# Minibinder design against a SlyX family protein

The target is a SlyX family protein from Planctomycetia.

Target sequence: MDAENLKKTSAVRREDRDPERGTELSASVLDLEKRMRTLEERIAFFEHGTDALNSAEFEMEKRLFRLEQENRRLLEEVRRLREILRDPFNPQLEKPPHY

Starting binder sequence: DRRLDALRAFVRPAERFLYSDPSPPGAVDRLLAYLRRNPDASPRDRRRAIRAFRRANRRFRAFARDFRRFVRRRR

This is the structural model for those sequences.
């Protein structure tokens, strides 16, 4: 009967809080579940974006990096050859445009 | 209540990871913005940016695996 005595005085106040507390706990769980779904959607979106980036733009950018590197090496080699061969047999006669 | 506490203990760190600055998703966005603004970036700078992206992406994929494991084990 202890609960009945507590109920008579504080139960009126506590009972009002109990339904509100139960509702608040349910709302908190629903909020967290929604946030988990939002997190899962963001994870999937980012995975999709990074996969597309890897297979399209990053691979192309990596190829551009490598090509630019090789172009610089070729230009350096041409410059070096010009310095060695400042001779009357102009090397230009032997460098037609690429086929 | 235990369920609520477990959800809070998982969701808050997950949000912190995804929204940190720089977050792994944020690092990808920053890399994309850098590359678009710097089309003539040196090969060294581009390679450095790609390595940073790969590092962030590895962290993100590990996190995504752990997140999905938690979701499946929730009982």
């Amino acid at each position: 009967m202890d609960a009945e005595n507590l109920k008579k005085t504080s139960a009126v106040r506590r009972e009002d809080r109990d339904p509100e507390r139960g509702t608040e706990l349910s709302a908190s769980v629903l909020d967290l579940e929604k946030r988990m779904r939002t997190l899962e959607e963001r994870i999937a979106f980012f995975e999709h974006g990074t996969d597309a980036l890897n297979s399209a733009e990053f691979e192309m950018e990596k190829r551009l990096f490598r090509l630019e590197q090789e172009n610089r090496r070729l230009l350096e080699e041409v410059r070096r050859l010009r310095e060695i061969l400042r001779d009357p047999f102009n090397p230009q006669l032997e460098k037609p445009p690429h086929y | 209540d235990r369920r609520l506490d477990a959800l809070r203990a998982f969701v808050r760190p997950a949000e912190r990871f995804l929204y940190s600055d720089p977050s792994p998703p944020g690092a990808v966005d920053r890399l994309l913005a850098y590359l678009r603004r710097n089309p003539d970036a040196s090969p060294r700078d581009r390679r450095r940016a790609i390595r940073a992206f790969r590092r962030a992406n590895r962290r993100f994929r590990a996190f995504a695996r752990d997140f999905r494991r938690f979701v499946r084990r929730r009982r």

All structures and binding outcomes here are computer predictions, not measurements.

## Contacts along the target's helix

The first trial puts tyrosine in place of the binder's Glu15, and the variant shows far poorer predicted binding. Glu15 forms a salt bridge with the target's Arg35 and rests against Leu39, whereas the variant cannot be placed reliably on the target. Losing the charge pair, adding a bulky ring, or both may be responsible.

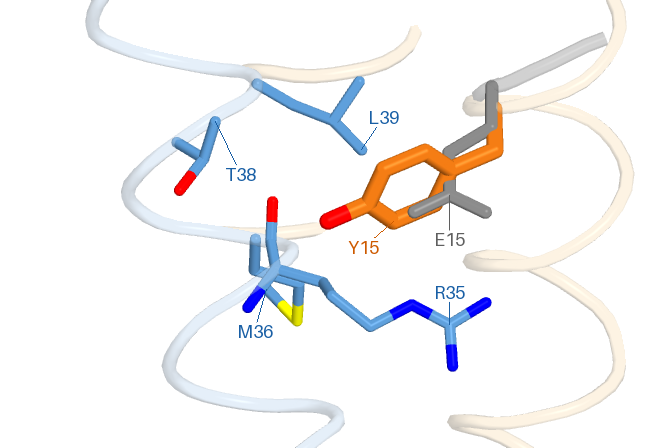
Tyrosine in place of Glu15, overlaid on the earlier pose, with the old side chain gray, the new one orange and the target's Arg35, Met36, Thr38 and Leu39 blue. Throughout, dashed lines are the polar contacts of just the one model drawn; the discussion ignores those that don't recur across predictions.

With tyrosine in place of the binder's Phe53, predicted affinity is about level with the running best, still the starting design. Phenylalanine lies against the target's Thr50, Leu53 and Asn54. Tyrosine keeps Leu53, gives up Thr50 and hydrogen-bonds to Asn54, apparently an even trade. Phe53 stays.

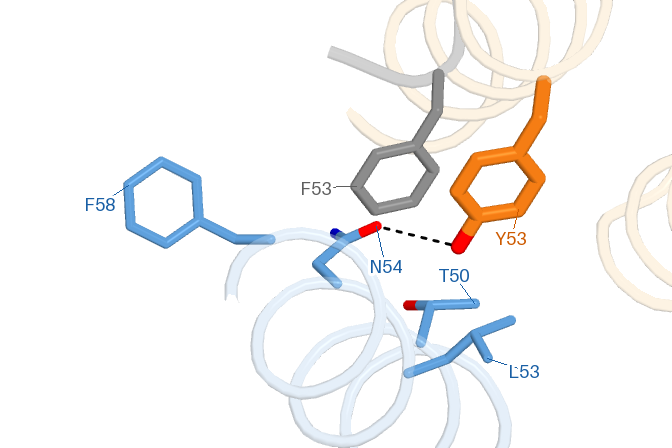
Tyrosine in place of Phe53, near the target's Thr50, Leu53, Asn54 and Phe58.

With alanine in place of Val11 and leucine in place of Phe67, the binder is predicted to hold the target much less firmly. Val11 sits against the target's Leu32, Arg35 and Met36, and Phe67 covers Met36, Leu39, Glu40 and Ile43. The variant has no dependable pose. Both changes remove hydrophobic bulk from the same stretch, and their effects cannot be separated.

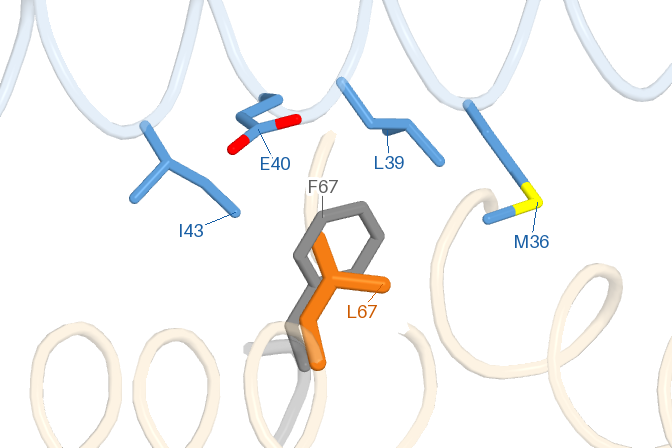
Leucine in place of Phe67, overlaid on the earlier pose, with the target's Met36, Leu39, Glu40 and Ile43.

Serine in place of the binder's Phe67, made alone, decreases predicted affinity. Again the pose is uncertain. A small polar side chain probably leaves bare the target's Met36, Leu39 and Ile43, which the ring shields from water.

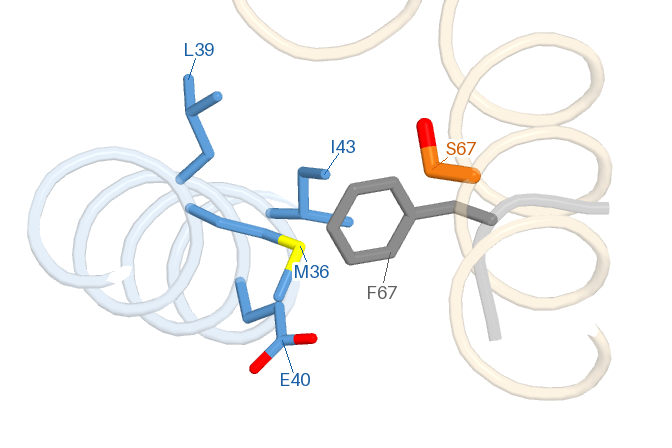
Serine in place of Phe67, with the target's Met36, Leu39, Glu40 and Ile43.

For a binder with serine in place of Ala14 and leucine in place of Phe53, computed binding strength persists. Position 14 only grazes the target's Leu39 either way. Leucine at 53 makes no lasting contact, while the binder's Val28 shifts from the target's Thr50 to Leu53, perhaps compensating. Neither change is kept.

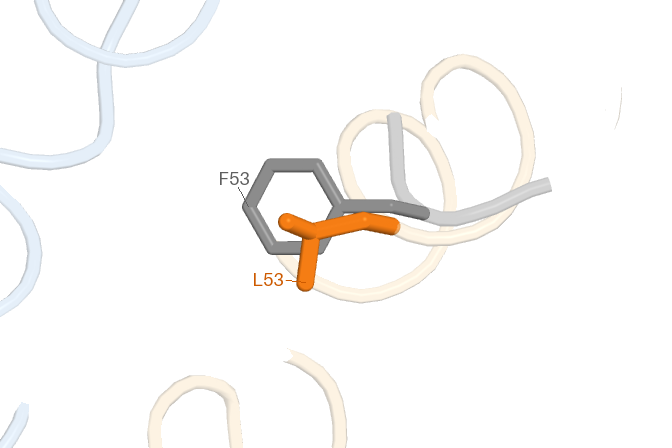
Leucine in place of Phe53, with the old binder overlaid on the new pose and no target residue close enough to draw.

## The binder's C-terminal end

Relative to the running best, tyrosine in place of Arg74 makes the design a better predicted binder. Arginine forms a salt bridge with the target's Glu33. Tyrosine hydrogen-bonds to that glutamate and also lies against it and Met36. Nearby, the binder's Val71 and Arg75 engage the target's Glu40, and farther away its Leu18 meets Phe46. The gain may come from this broader coverage, and the variant becomes the running best.

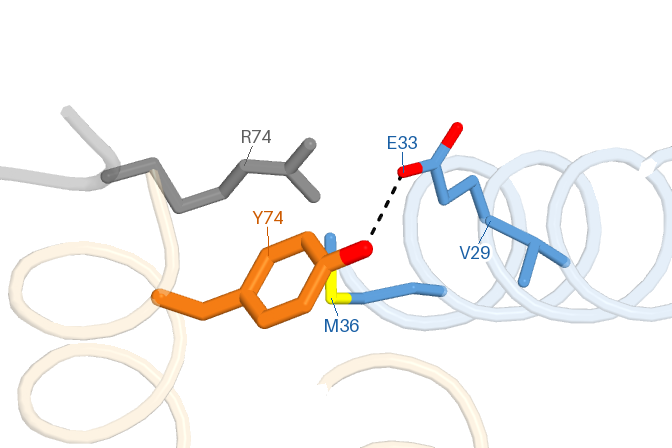
Tyrosine in place of Arg74, near the target's Val29, Glu33 and Met36.

The variant with arginine in place of Phe60 and histidine in place of Arg75 shows poorer predicted binding. The binder's Phe60 spans the target's Ile43, Phe46 and Glu47, but arginine keeps only Phe46. Histidine gives up the salt bridge with the target's Glu40 and just brushes Met36. Putting a charge on a largely hydrophobic patch is a plausible cause, though this trial does not isolate it.

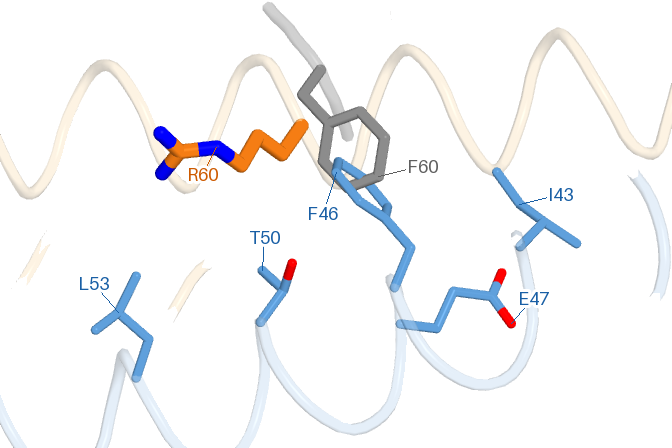
Arginine in place of Phe60, near the target's Ile43, Phe46, Glu47, Thr50 and Leu53.

## Where helices 2 and 3 meet the target

Following phenylalanine in place of Val28 and lysine in place of Asn57, the binder's predicted affinity increases over the running best. On helix 2, valine reaches only the target's Leu53, while the ring extends to Ala56, Glu57 and Met60. On helix 3, asparagine skims the target's Thr50, while lysine rests on it and forms a salt bridge with Glu57. Added packing and charge pairing could each help, and both changes are carried forward.

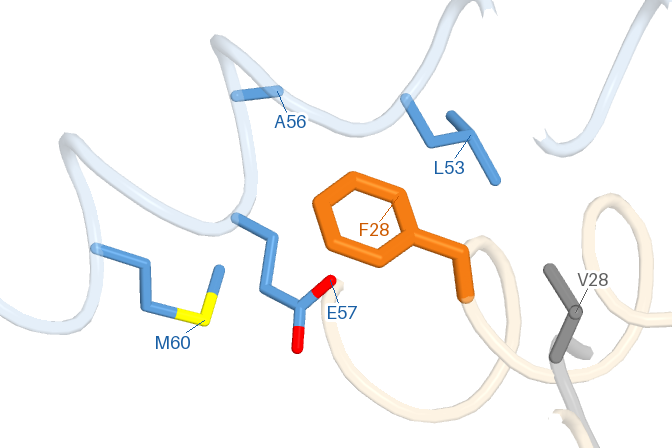
Phenylalanine in place of Val28, with the old binder overlaid on the new pose, beside the target's Leu53, Ala56, Glu57 and Met60.

With valine in place of Phe60, the binder is expected to hold the target far less firmly. The short, branched side chain loses the target's Ile43 and hardly reaches Phe46 or Glu47. The binder's Leu18 and Pro25 pick up contacts with Ile43 and Phe46, without rescuing the prediction. Together with the arginine variant, this suggests that the site needs a large, uncharged surface.

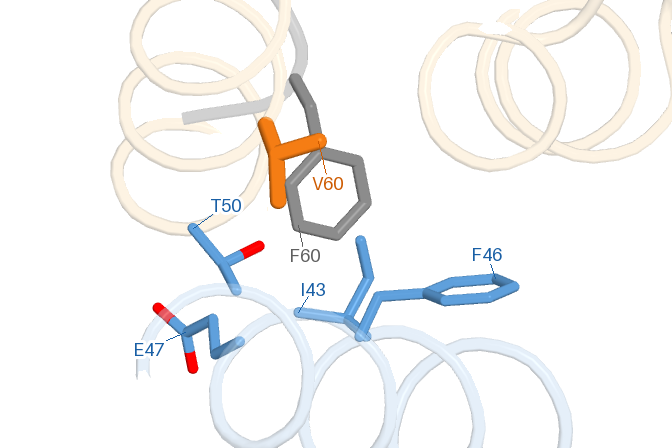
Valine in place of Phe60, near the target's Ile43, Phe46, Glu47 and Thr50.

Within the binder, alanine in place of Leu4 together with leucine in place of Phe28 decreases computed affinity. Leu4 lies on the target's Ser28 and Val29, whereas alanine only brushes Val29. Leucine at 28 loses the ring's whole patch, from the target's Leu53 to Met60. Either loss of packing could account for the decline.

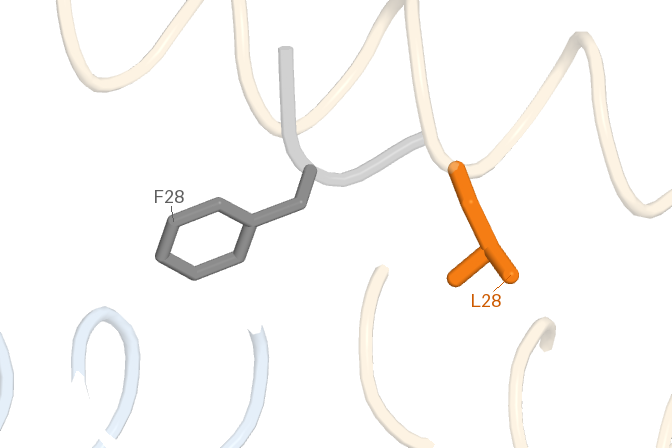
Leucine in place of Phe28, with the old binder overlaid on the new pose and no target residue within drawing range.

For the variant with lysine in place of Arg47 and methionine in place of Phe53, predicted binding strength shrinks. Lysine keeps arginine's contact with the target's Leu64 but not its salt bridge to Glu68, so the same charge does not guarantee the same pairing. Phe53 now lies against the target's Leu53 and Glu57, and methionine retains only Glu57. The blame cannot be assigned to either change alone.

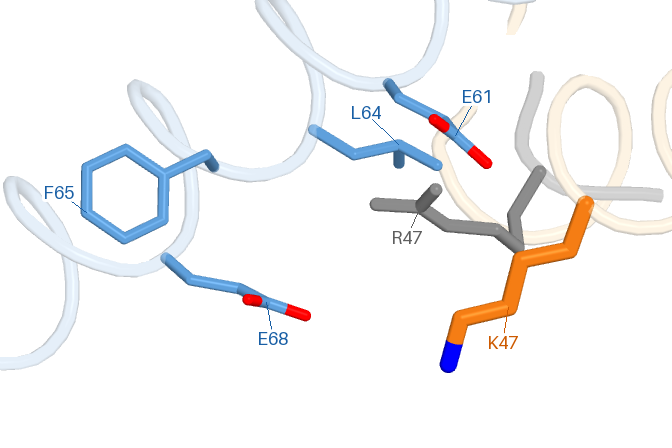
Lysine in place of Arg47, near the target's Glu61, Leu64, Phe65 and Glu68.

Tyrosine in place of Phe53, tried again on the current running best, makes the design a better predicted binder. The contacts do not explain why: tyrosine keeps the target's Glu57 but loses Leu53, and the binder's Val11 loses the target's Met36. The same change was neutral earlier, so its value seems to depend on its surroundings, which now include the binder's Phe28 and Lys57. Tyr53 joins the running best.

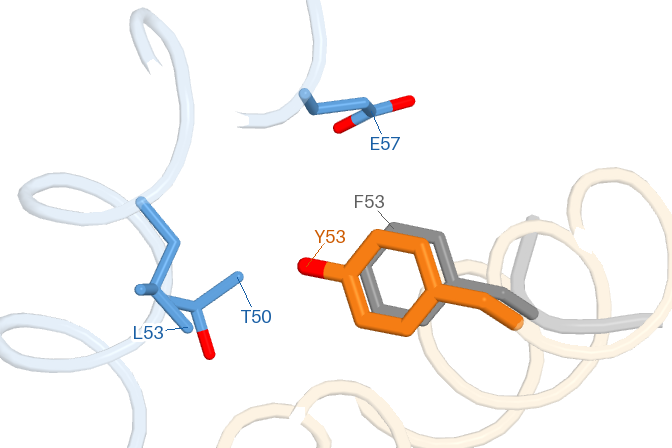
Tyrosine in place of Phe53, near the target's Thr50, Leu53 and Glu57.

## Peripheral contacts and the Met36 patch

The variant with leucine in place of Tyr74 and alanine in place of Arg75 shows essentially unchanged predicted binding. Neither new residue keeps steady contact, so their predecessors' links to the target's Glu33, Met36 and Glu40 disappear. The binder's Phe10 and Val11 take up Met36, which may offset the loss. Despite its earlier gain, Tyr74 appears replaceable in this setting, though it and Arg75 are retained.

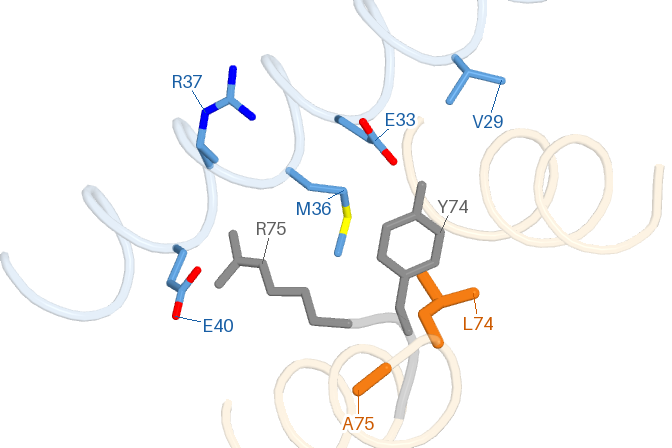
Leucine in place of Tyr74 and alanine in place of Arg75, near the target's Val29, Glu33, Met36, Arg37 and Glu40.

With leucine in place of the binder's Pro43, modelled affinity is maintained. Proline, early in helix 3, touches the target's Leu67, Glu68 and Asn71. Leucine keeps these and adds Leu64, which the binder's Arg46 and Arg47 already cover, so the extra contact may be redundant. Pro43 stays.

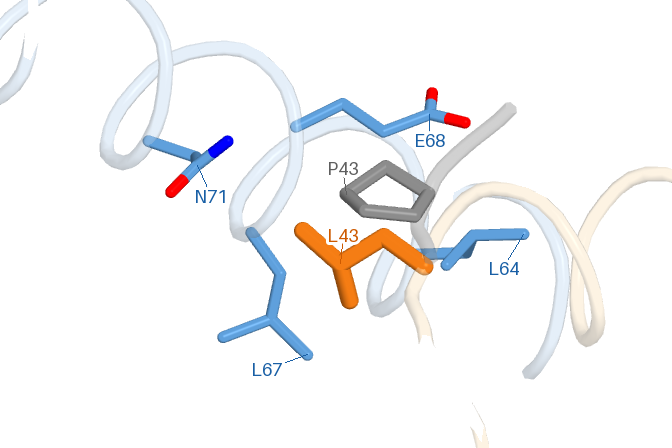
Leucine in place of Pro43, with the target's Leu64, Leu67, Glu68 and Asn71.

With glutamate in place of Arg12 and alanine in place of Arg44, the binder is predicted to hold the target about as firmly. Arg12 sits near the like-charged Arg35 of the target. Glutamate removes that pairing but only grazes Arg35, forming no salt bridge, and position 44 has no stable contact before or after. Both sites seem too peripheral to matter much, and neither change is kept.

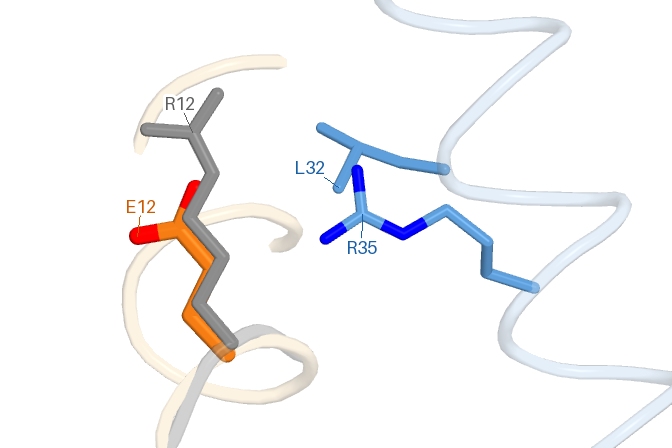
Glutamate in place of Arg12, near the target's Leu32 and Arg35.

Methionine in place of the binder's Phe67 does not appreciably alter computed affinity. It still covers the target's Met36, Leu39 and Ile43, losing only Glu40. Set beside serine, this suggests that hydrophobic reach matters more here than aromaticity. The earlier leucine variant also carried alanine at 11, so leucine alone remains untested. Phe67 stays.

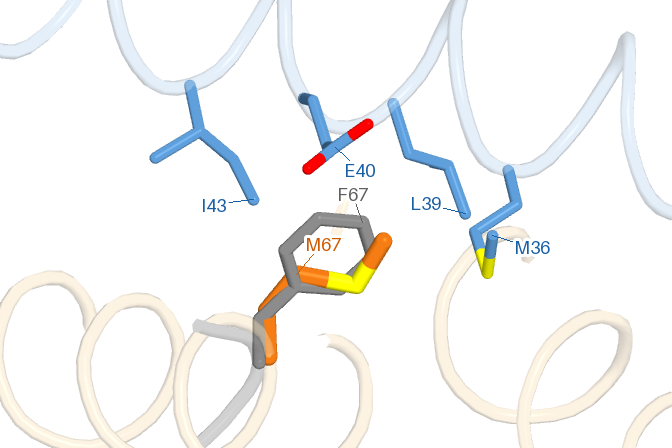
Methionine in place of Phe67, with the target's Met36, Leu39, Glu40 and Ile43.

For the variant with glutamine in place of the binder's Arg54, predicted binding strength holds steady. Arginine's salt bridges with the target's Glu57 and Glu61 become hydrogen bonds to the same residues. A neutral donor seems sufficient, perhaps because the binder's Lys57 and Arg47 supply positive charge nearby. Arg54 stays.

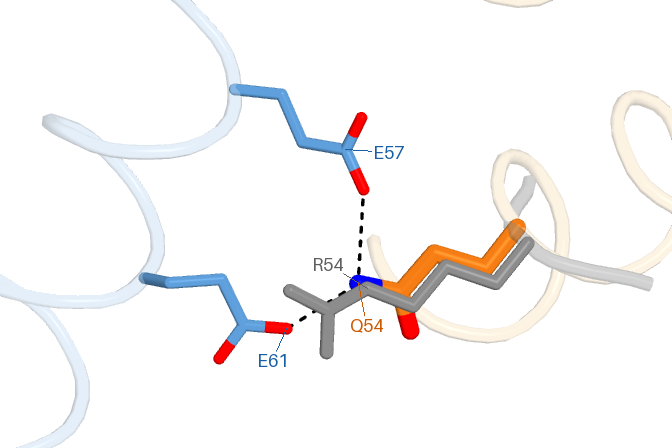
Glutamine in place of Arg54, with the target's Glu57 and Glu61.

## The resulting design

The best design overall carries phenylalanine in place of Val28, tyrosine in place of Phe53, lysine in place of Asn57 and tyrosine in place of Arg74. It is predicted to bind far better than the starting design, and its interface is modelled with confidence.

Final binder sequence: DRRLDALRAFVRPAERFLYSDPSPPGAFDRLLAYLRRNPDASPRDRRRAIRAYRRAKRRFRAFARDFRRFVRRYR

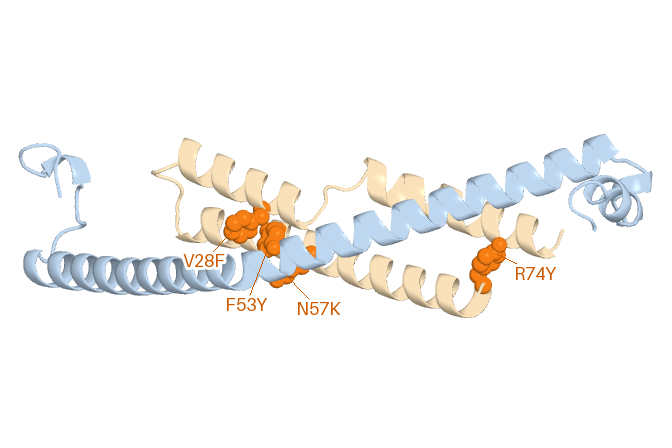
The final complex, with the target pale blue, the binder pale orange and the side chains that differ from the start as orange spheres.

## What the target wants from a binder

The predictions favor large hydrophobic side chains along the target's helix. The clearest cases are phenylalanine at binder position 60, over the target's Ile43, Phe46 and Glu47, and phenylalanine or methionine at 67, over Met36, Leu39 and Ile43. Phenylalanine at 28, reaching from the target's Leu53 to Met60, is also favored, although it was changed only in combination. Tyrosine helps at 53 once the binder has Phe28 and Lys57, and at 74 it is preferred to arginine without being indispensable.

Among charged residues, the predictions favor glutamate at binder position 15, facing the target's Arg35. Paired changes give weaker support to Lys57 against the target's Glu57 and Arg47 against Glu68, and to keeping hydrophobic bulk at binder positions 4 and 11. Position 54 accepts a neutral hydrogen-bond donor, and 12, 14, 43 and 44 tolerate the changes tried.

The predictions argue against a small side chain at binder position 60 or 67, against tyrosine at 15 and, less certainly, against a charge at 60. Extra contact or charge reversal at the rim brings no predicted gain in the cases tried.